# Side-chain requirements for an antibody Fv against a DNA ligase BRCT domain

The site on the BRCT domain of *Clostridium perfringens* DNA ligase poses a mixed chemical problem. Exposed lysines and acidic residues lie beside a hydrophobic patch, so a binder must cover nonpolar surface while finding partners for the charges it removes from water.

Target sequence: VLESPFMGKTVVVTGTLENYSRTSIKEKLESLGAKVSGSVSKKTDFVIAGEAAGSKYDKAKSLGITILSEEEFENMI

Starting Fv: VH: QVQLVQSGAEVKKPGASVKVSCKAFGYTFTNYDIHWVRQAPGQGLEWVGWIIIPIGATNYAQKFQGRVTMTRDTSISTAYMELSRLRSDDTAVYYCARNPPYSRAWGIWGQGTMVTVSS VL: DIQMTQSPSSVSASVGDRVTIACRASESIEDFLNWYQQRPGKAPQLLIYAANNLQSGVPSRFSGSGSGTDFTLTINSLQPEDFATYYCQQAYDPQPTFGGGTKLEIK

In silico complex, binder last:
């Protein structure tokens, strides 16, 4: 059984991450059991927000979705 | 055996604070989140908030913003909920519950902690 | 907030009866609906998750149905131990909400 704090979670990434490309963050999250989505909705469990995060960040705040910095994400793994 | 064990009943006066603990057994504490739910006598269930265990990030129901603090100590696999400026309508049983790894359903609940606020 | 409305608020029934309890969401929650049973003096216990999936260890006389906004919990062949209060809970958005509960009294 895969155990990870991201197992079964729906995650959206927004903005620019320091240590990950768009592709590598997706691959990393999927290896942890997450479902990566391109849009924020009420089904979203986490938003990982890098630099210059835009409308997805604002939508996450308005819906009460947990927003993680890149550092916070890395501390969870 | 997976279980959550909560601290004992508390009697408090209005204006005081209470801190309820929830100790996890039988699973990797940092892989799950903890939710807190309360139930006033004879009433329904009310969500208080949750905490992301590995980083301590929290999300509280608006009703409790400014009065509730959720924390955890990962070295002893324990989550805490502290409610301040207690009033009589905070009298309730307080439960902790954990998400299962593959769903948003809460299959494991603590036994509950009765908090009584009376003058 | 997504409001969850349960009906009826209470029901009285006999052993062996079939009982249905309704839960309505104020907006579509797809199938992200859970049912909990709470016996007097005890913590809630998960019965059904994702609208129609029976939790391990729960008797097969319990079933759930529905999607979108309208959901039903059914207890076939009611047993004395089913005396409890039942709650629906949406798990669609990050701030879950519960229905007001349905108290089932065994005649």
């Amino acid at each position: 059984v895969l155990e990870s704090p991201f197992m079964g979670k729906t995650v959206v990434v927004t903005g620019t991450l320091e240590n990950y490309s768009r592709t590598s963050i997706k691959e990393k999250l999927e290896s942890l059991g997450a479902k990566v989505s391109g849009s924020v909705s009420k089904k979203t469990d986490f938003v990982i927000a890098g630099e210059a995060a835009g409308s997805k960040y604002d939508k996450a705040k308005s819906l009460g979705i947990t927003i993680l910095s890149e550092e916070e994400f890395e501390n969870m793994i | 055996q997976v279980q959550l064990v909560q601290s004992g009943a508390e009697v408090k006066k209005p204006g005081a604070s209470v801190k309820v603990s929830c100790k996890a057994f039988g699973y990797t504490f940092t892989n799950y989140d903890i939710h807190w739910v309360r139930q006033a006598p004879g009433q329904g269930l009310e969500w208080v908030g949750w905490i992301i265990i590995p980083i301590g990030a929290t999300n509280y129901a608006q009703k409790f913003q400014g009065r509730v603090t959720m924390t955890r100590d990962t070295s002893i696999s324990t989550a805490y909920m502290e409610l301040s400026r207690l009033r009589s309508d905070d009298t309730a049983v307080y439960y902790c519950a954990r998400n299962p790894p593959y769903s948003r359903a809460w299959g494991i609940w603590g036994q509950g902690t009765m908090v009584t606020v009376s003058s | 907030d997504i409001q969850m409305t349960q009906s009826p608020s209470s029901v009285s029934a006999s052993v062996g009866d079939r009982v249905t309890i309704a839960c309505r969401a104020s907006e579509s929650i797809e199938d992200f609906l859970n049912w909990y049973q709470q016996r007097p003096g005890k913590a809630p216990q998960l019965l059904i998750y994702a609208a129609n999936n029976l939790q391990s260890g729960v008797p097969s006389r319990f079933s759930g149905s529905g999607s979108g906004t309208d959901f039903t919990l059914t207890i076939n062949s009611l047993q004395p131990e089913d005396f409890a209060t039942y709650y629906c809970q949406q798990a669609y958005d990050p701030q879950p909400t519960f229905g007001g509960g349905t108290k089932l009294e065994i005649k």

All structures and binding outcomes here are computed predictions, untested by experiment. Numbering is sequential along each chain, and binder residues are marked VH or VL. Each round modifies the template, the best design so far.

## 1. VH p.Ile52Thr/p.Arg104Thr

In this model, VH p.Ile52Thr/p.Arg104Thr appears to weaken binding. In the template, VH Ile52 in CDR-H2 rests against target Phe46, Thr66 and Met76. VH Arg104 in CDR-H3 forms a salt bridge with target Asp45 and a hydrogen bond to the target Lys43 backbone. Threonine offers less hydrophobic surface and no charge, but the variant cannot be placed reliably, and neither change is isolated. The template stands.

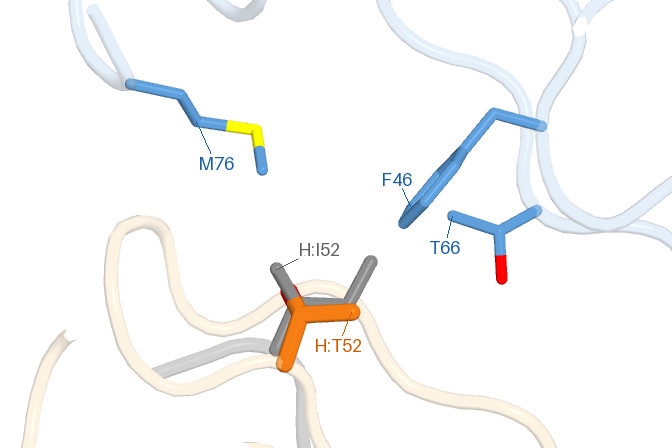
VH p.Ile52Thr near target Phe46, Thr66 and Met76, with the old side chain gray, the new one orange and target residues blue. Only one of the repeated predictions is pictured each time, with dashes for its possible hydrogen bonds; the discussion ignores those that don't recur across predictions.

## 2. VL p.Phe32Tyr

For VL p.Phe32Tyr, predicted binding is essentially unchanged. Either ring at this CDR-L1 position lies against target Lys43, suggesting that the hydroxyl adds little. The change is not retained.

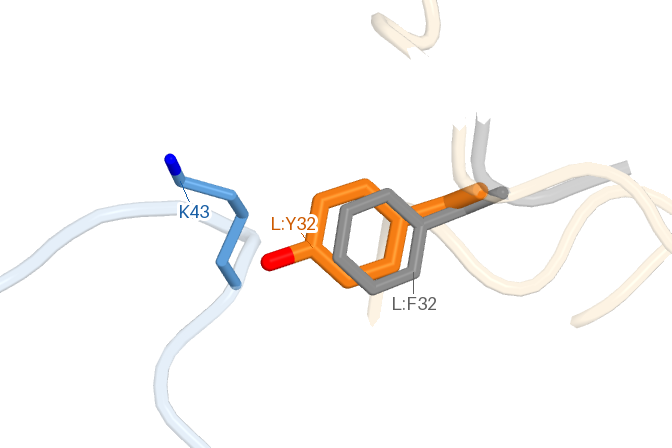
VL p.Phe32Tyr beside target Lys43.

## 3. VH p.Ile55Leu / VL p.Glu27Trp

Combining VH p.Ile55Leu / VL p.Glu27Trp is predicted to make the Fv bind worse. VH Ile55 in CDR-H2 contacts helical target residues Glu72, Asn75 and Met76, while VL Glu27 in CDR-L1 pairs with target Lys42. The variant has no dependable pose. Altered branching, lost charge or both could be responsible, and the pair is dropped.

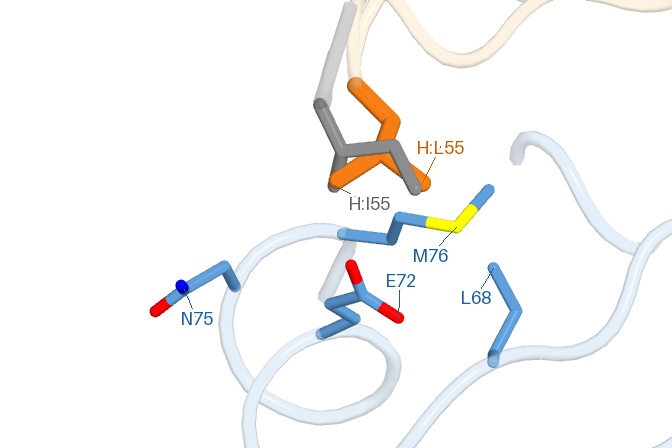
VH p.Ile55Leu near target Leu68, Glu72, Asn75 and Met76.

## 4. VH p.Ile52Tyr

The VH p.Ile52Tyr change is neutral for predicted binding. Tyrosine keeps contact with target Phe46 and Met76, loses target Thr66, and meets target Pro5 through packing and a backbone hydrogen bond. VH Ile55 also reaches target Leu68. The larger ring apparently fits without net benefit, and isoleucine stays.

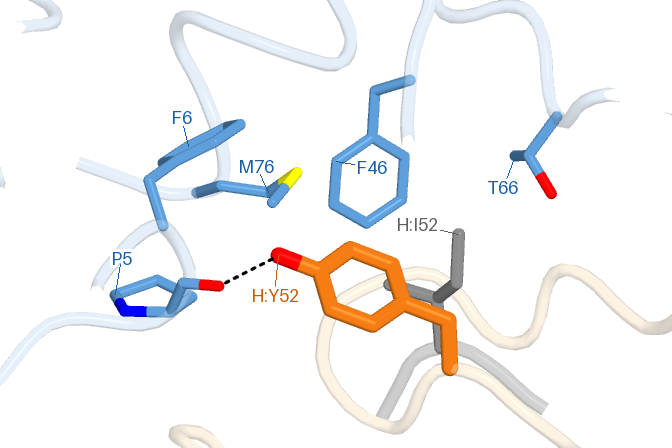
VH p.Ile52Tyr among target Pro5, Phe6, Phe46, Thr66 and Met76.

## 5. VL p.Ala91Ser

In this model, VL p.Ala91Ser appears to leave the Fv better at binding. Neither side chain at this CDR-L3 position contacts the target consistently, but nearby VL Asp93 gains a salt bridge with target Lys42. Serine may act indirectly by adjusting the loop. This variant becomes the template.

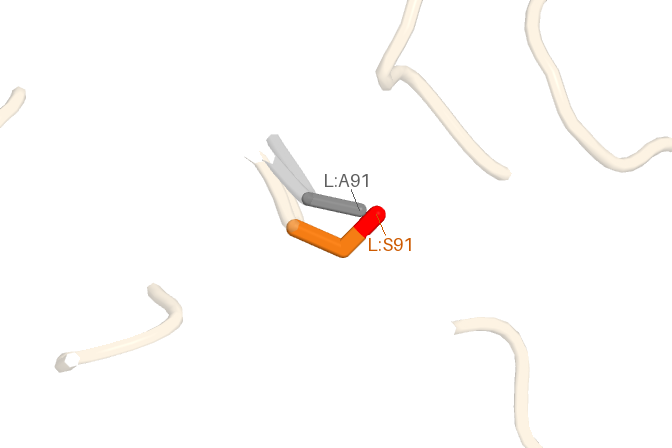
VL p.Ala91Ser, with no target residue close enough to draw.

## 6. VL p.Glu30Gln

With VL p.Glu30Gln, predicted binding is greatly weakened relative to the template. VL Glu30 in CDR-L1 lies against target Lys43 and forms a salt bridge with it, whereas the variant yields no reliable complex. Glutamine is similar in size but neutral, which points to charge as the requirement. Glutamate stays.

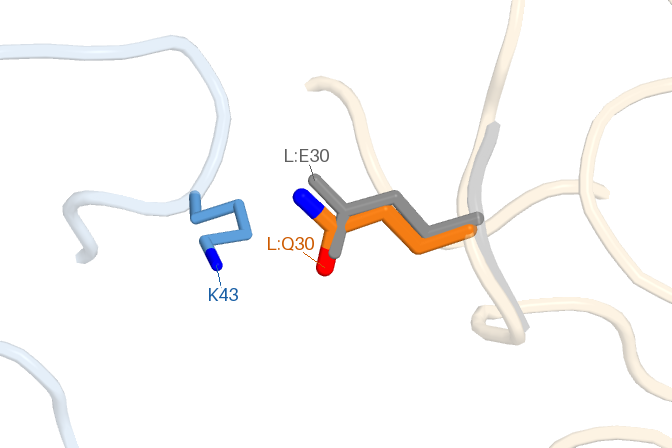
VL p.Glu30Gln near target Lys43, with the variant overlaid on the earlier design's pose.

## 7. VH p.Ser103Thr

VH p.Ser103Thr is expected to make little difference to binding. In CDR-H3, serine grazes target Lys9, while threonine holds no persistent contact. VH Trp50 gains packing against target Phe46, but VL Asp93 loses its salt bridge with target Lys42. These shifts may offset each other, and the template stands.

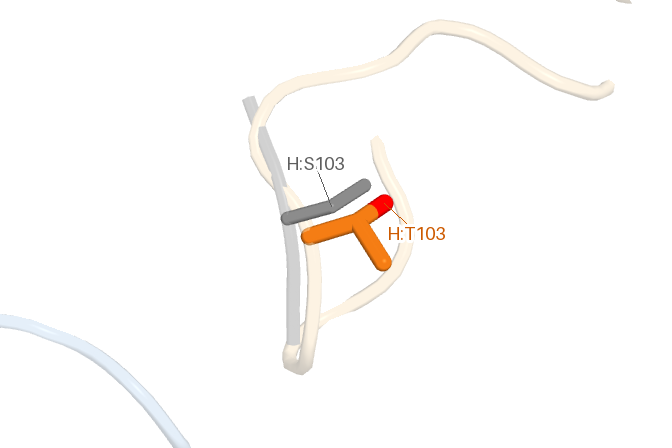
VH p.Ser103Thr, with no target residue within drawing range.

## 8. VH p.Asn31Tyr

The VH p.Asn31Tyr change is neutral for modelled binding. This CDR-H1 position trades a hydrogen bond to target Glu3 for packing against target Glu3 and Pro5. VH Pro101 gains contact with target Pro5, and the backbones of VH Pro101 and Tyr102 gain hydrogen bonds to target Lys9 and Met7, respectively. The added contacts bring no clear advantage, so asparagine stays.

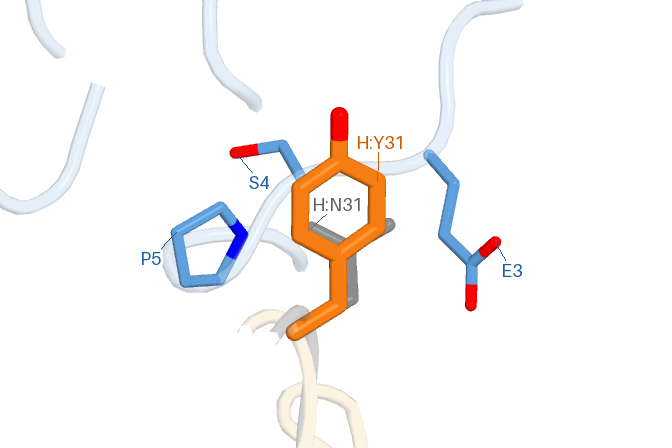
VH p.Asn31Tyr beside target Glu3, Ser4 and Pro5.

## 9. VH p.Asn31Gln/p.Asn59Thr

In this model, VH p.Asn31Gln/p.Asn59Thr leaves the Fv far worse at binding. In the template, VH Asn31 hydrogen-bonds to target Glu3, and VH Asn59 in CDR-H2 brushes target Gly64. The variant's placement is uncertain. Tyrosine gives up the same hydrogen bond without penalty, so that loss alone is a doubtful explanation. Neither change can be singled out, and both are discarded.

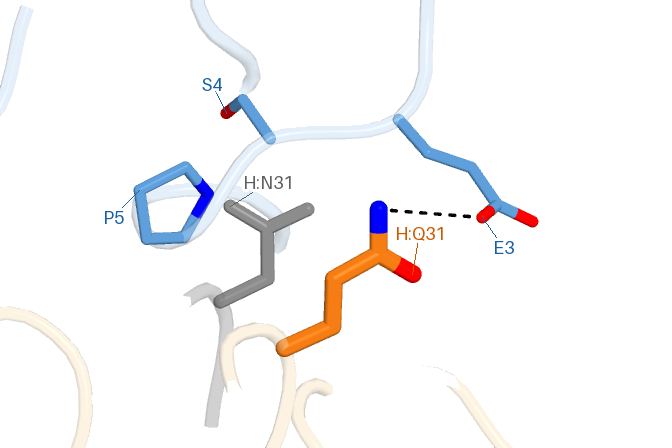
VH p.Asn31Gln beside target Glu3, Ser4 and Pro5.

## 10. VL p.Phe32Tyr/p.Gln55Asn

For VL p.Phe32Tyr/p.Gln55Asn, predicted binding improves relative to the template. VL Tyr32 preserves the ring contact with target Lys43, while VL Glu30 loses its packing there. VL position 55 in CDR-L2 has no stable target contact before or after. These contacts do not explain the gain. Tyrosine alone is neutral on the earlier template, but asparagine is untested alone, so credit remains with the pair. Both carry forward.

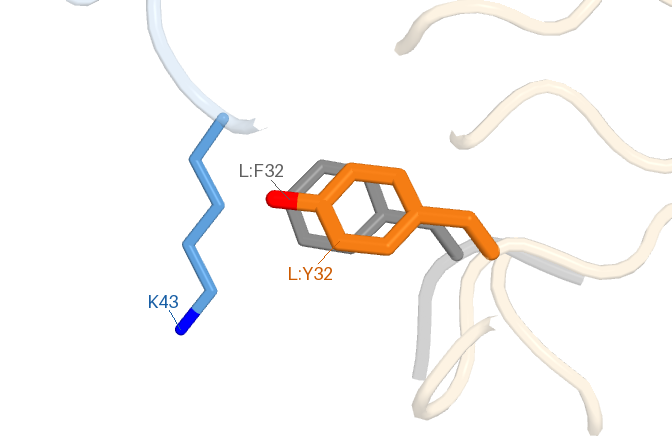
VL p.Phe32Tyr next to target Lys43.

## 11. VH p.Arg104Gln

VH p.Arg104Gln is predicted to make the Fv bind far worse. Arginine pairs with target Asp45, lies along target Lys43, and hydrogen-bonds to the backbones of target Lys42 and Lys43. Shorter, uncharged glutamine probably cannot sustain this network, and no trustworthy pose emerges. Arginine stays.

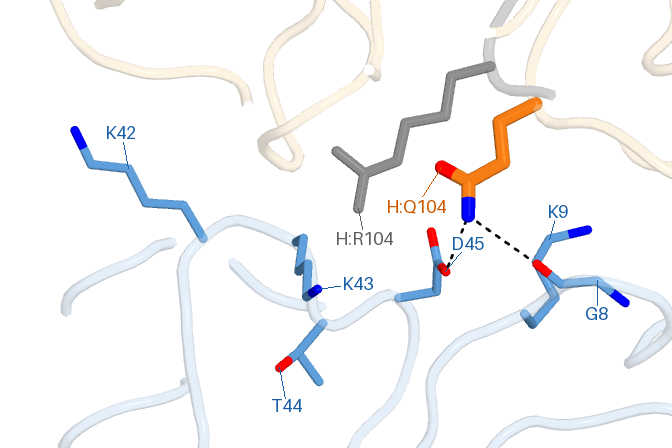
VH p.Arg104Gln near target Lys9, Lys42, Lys43 and Asp45.

## 12. VH p.Pro101Val

The VH p.Pro101Val change hurts predicted binding. Both residues contact target Met7 from CDR-H3. VH Asn59 gains a hydrogen bond to the target Gly64 backbone, and VL Glu30 and Tyr92 gain packing against target Lys43, but VH Arg104 loses its bond to the target Lys42 backbone. Proline's rigidity may help position that arginine, and the template stands.

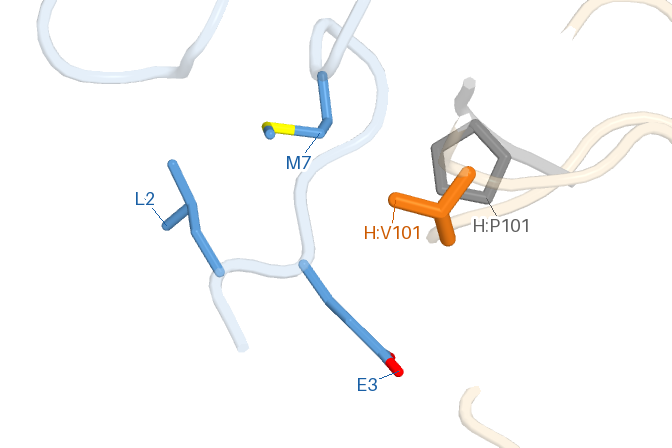
VH p.Pro101Val near target Leu2, Glu3 and Met7.

## 13. VH p.Arg104Ser

In this model, VH p.Arg104Ser appears to weaken binding severely. The variant cannot be positioned with confidence. Like glutamine, serine can form hydrogen bonds but lacks the charge and reach that presumably let arginine link target Asp45 to the neighbouring backbone. The change is rejected.

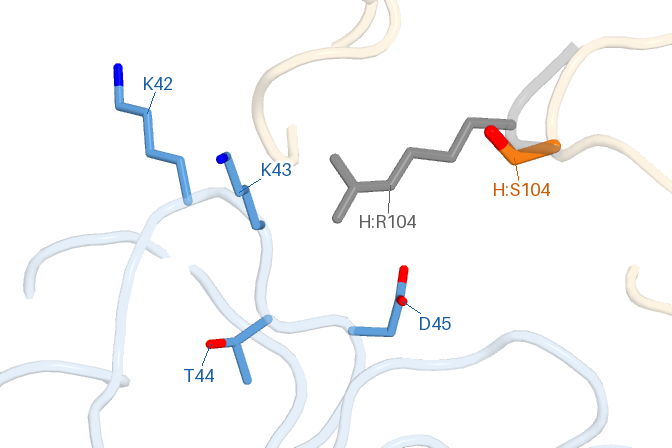
VH p.Arg104Ser overlaid on the earlier design's pose, near target Lys42, Lys43, Thr44 and Asp45.

## 14. VH p.Ile55Leu/p.Arg104Tyr

With VH p.Ile55Leu/p.Arg104Tyr, predicted binding falls far below that of the template. The changes affect both the packing around target Met76 and the salt bridge to target Asp45, and no reliable complex results. Given the glutamine and serine variants, losing arginine could suffice, leaving leucine's effect unresolved. Neither change is kept.

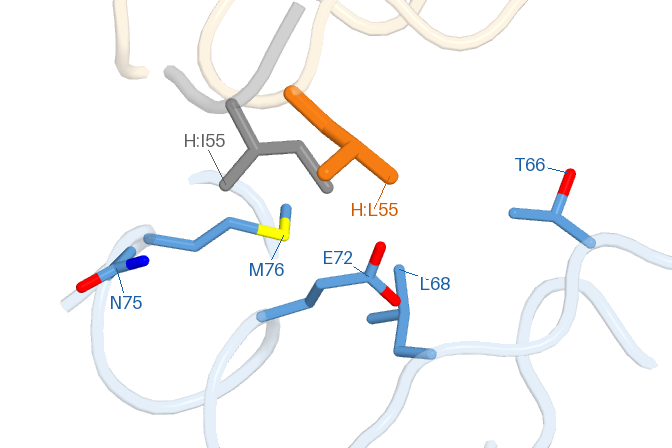
VH p.Ile55Leu near target Thr66, Leu68, Glu72, Asn75 and Met76.

## 15. VH p.Ala57Ile

VH p.Ala57Ile is predicted to make the Fv bind better. Alanine at this CDR-H2 position has no lasting target contact, whereas isoleucine lightly touches target Thr66, Leu68 and Glu72. VH Ile55 meanwhile loses contact with target Glu72. The larger side chain may cover the edge of the hydrophobic patch, and it joins the template.

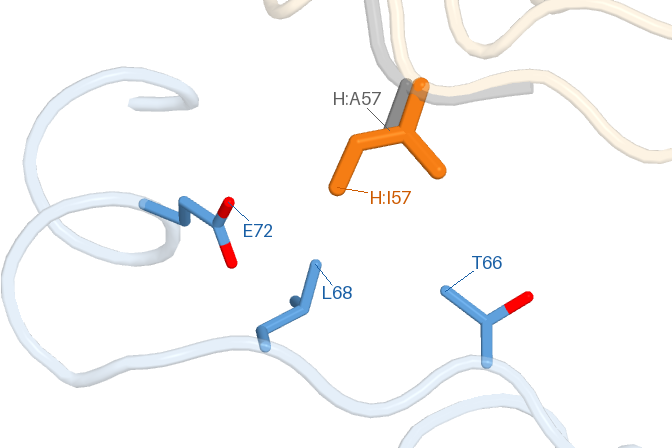
VH p.Ala57Ile near target Thr66, Leu68 and Glu72.

## 16. VH p.Pro100Leu

The VH p.Pro100Leu change greatly helps predicted binding. Neither residue at this CDR-H3 position engages the target steadily, although VH Pro54 gains packing against target Pro5. Removing proline's backbone constraint may let the loops settle differently, but the contacts hardly explain so large a gain. Leucine carries forward.

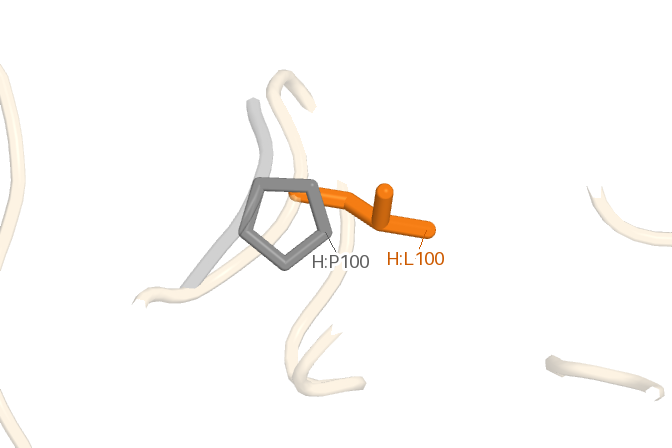
VH p.Pro100Leu, with no target residue near enough to show.

## 17. VL p.Tyr92Leu

In this model, VL p.Tyr92Leu leaves the Fv no better or worse at binding. Tyrosine in CDR-L3 rests against target Lys42, while leucine contacts target Lys42 and Lys43. Nonpolar contact with the lysine chains apparently needs no aromatic ring here. The template stands.

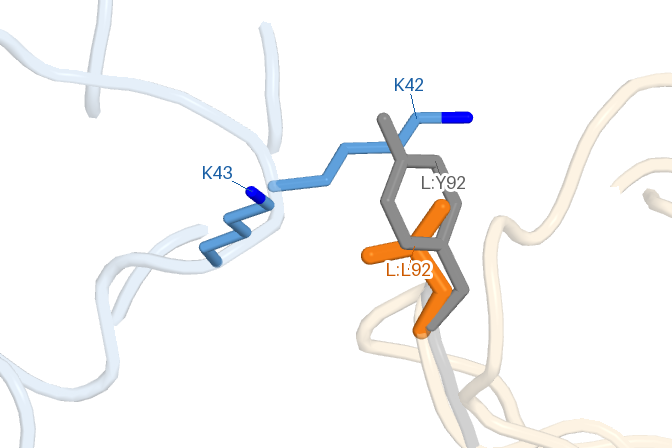
VL p.Tyr92Leu beside target Lys42 and Lys43.

## Final design and site preferences

The best design is the round 16 variant, carrying VH p.Ala57Ile/p.Pro100Leu and VL p.Phe32Tyr/p.Gln55Asn/p.Ala91Ser. It is predicted to bind far better than the starting Fv, through a confidently modelled interface.

Final Fv: VH: QVQLVQSGAEVKKPGASVKVSCKAFGYTFTNYDIHWVRQAPGQGLEWVGWIIIPIGITNYAQKFQGRVTMTRDTSISTAYMELSRLRSDDTAVYYCARNLPYSRAWGIWGQGTMVTVSS VL: DIQMTQSPSSVSASVGDRVTIACRASESIEDYLNWYQQRPGKAPQLLIYAANNLNSGVPSRFSGSGSGTDFTLTINSLQPEDFATYYCQQSYDPQPTFGGGTKLEIK

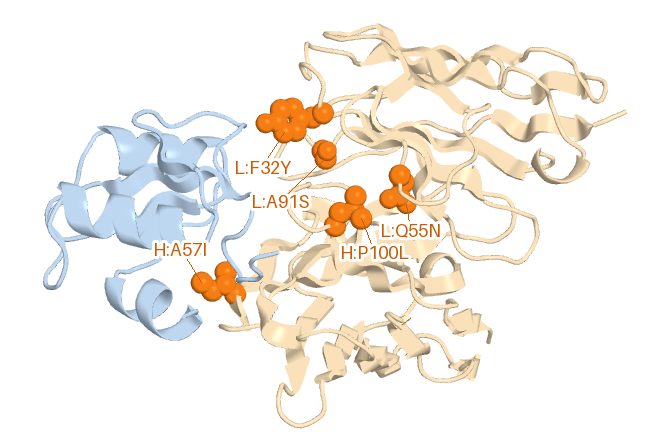
The final complex, with the target pale blue, the binder pale orange and side chains that differ from the start as orange spheres.

The predictions favor complementary charges, most clearly arginine at VH 104 for target Asp45 and the adjacent backbone, and an acidic side chain at VL 30 for target Lys43. VL Glu27 and Asp93 pair with target Lys42, and VH Asp33 with target Lys9, although none is tested alone.

They also favor nonpolar coverage of target Phe46, Met76 and their surroundings by VH Ile52, Pro54 and Ile55, extended by VH Ile57. VH Pro101 and Tyr102 cover target Met7, and an aromatic ring at VL 32 lies against target Lys43. Tyrosine is tolerated at VH 31 and 52, as is leucine at VL 92. Loop positions without steady target contact matter too, with leucine preferred at VH 100 and serine at VL 91.

The predictions argue against neutralizing VH Arg104 or VL Glu30, replacing VH Pro101 with valine, or treating extra contacts alone as evidence of improvement.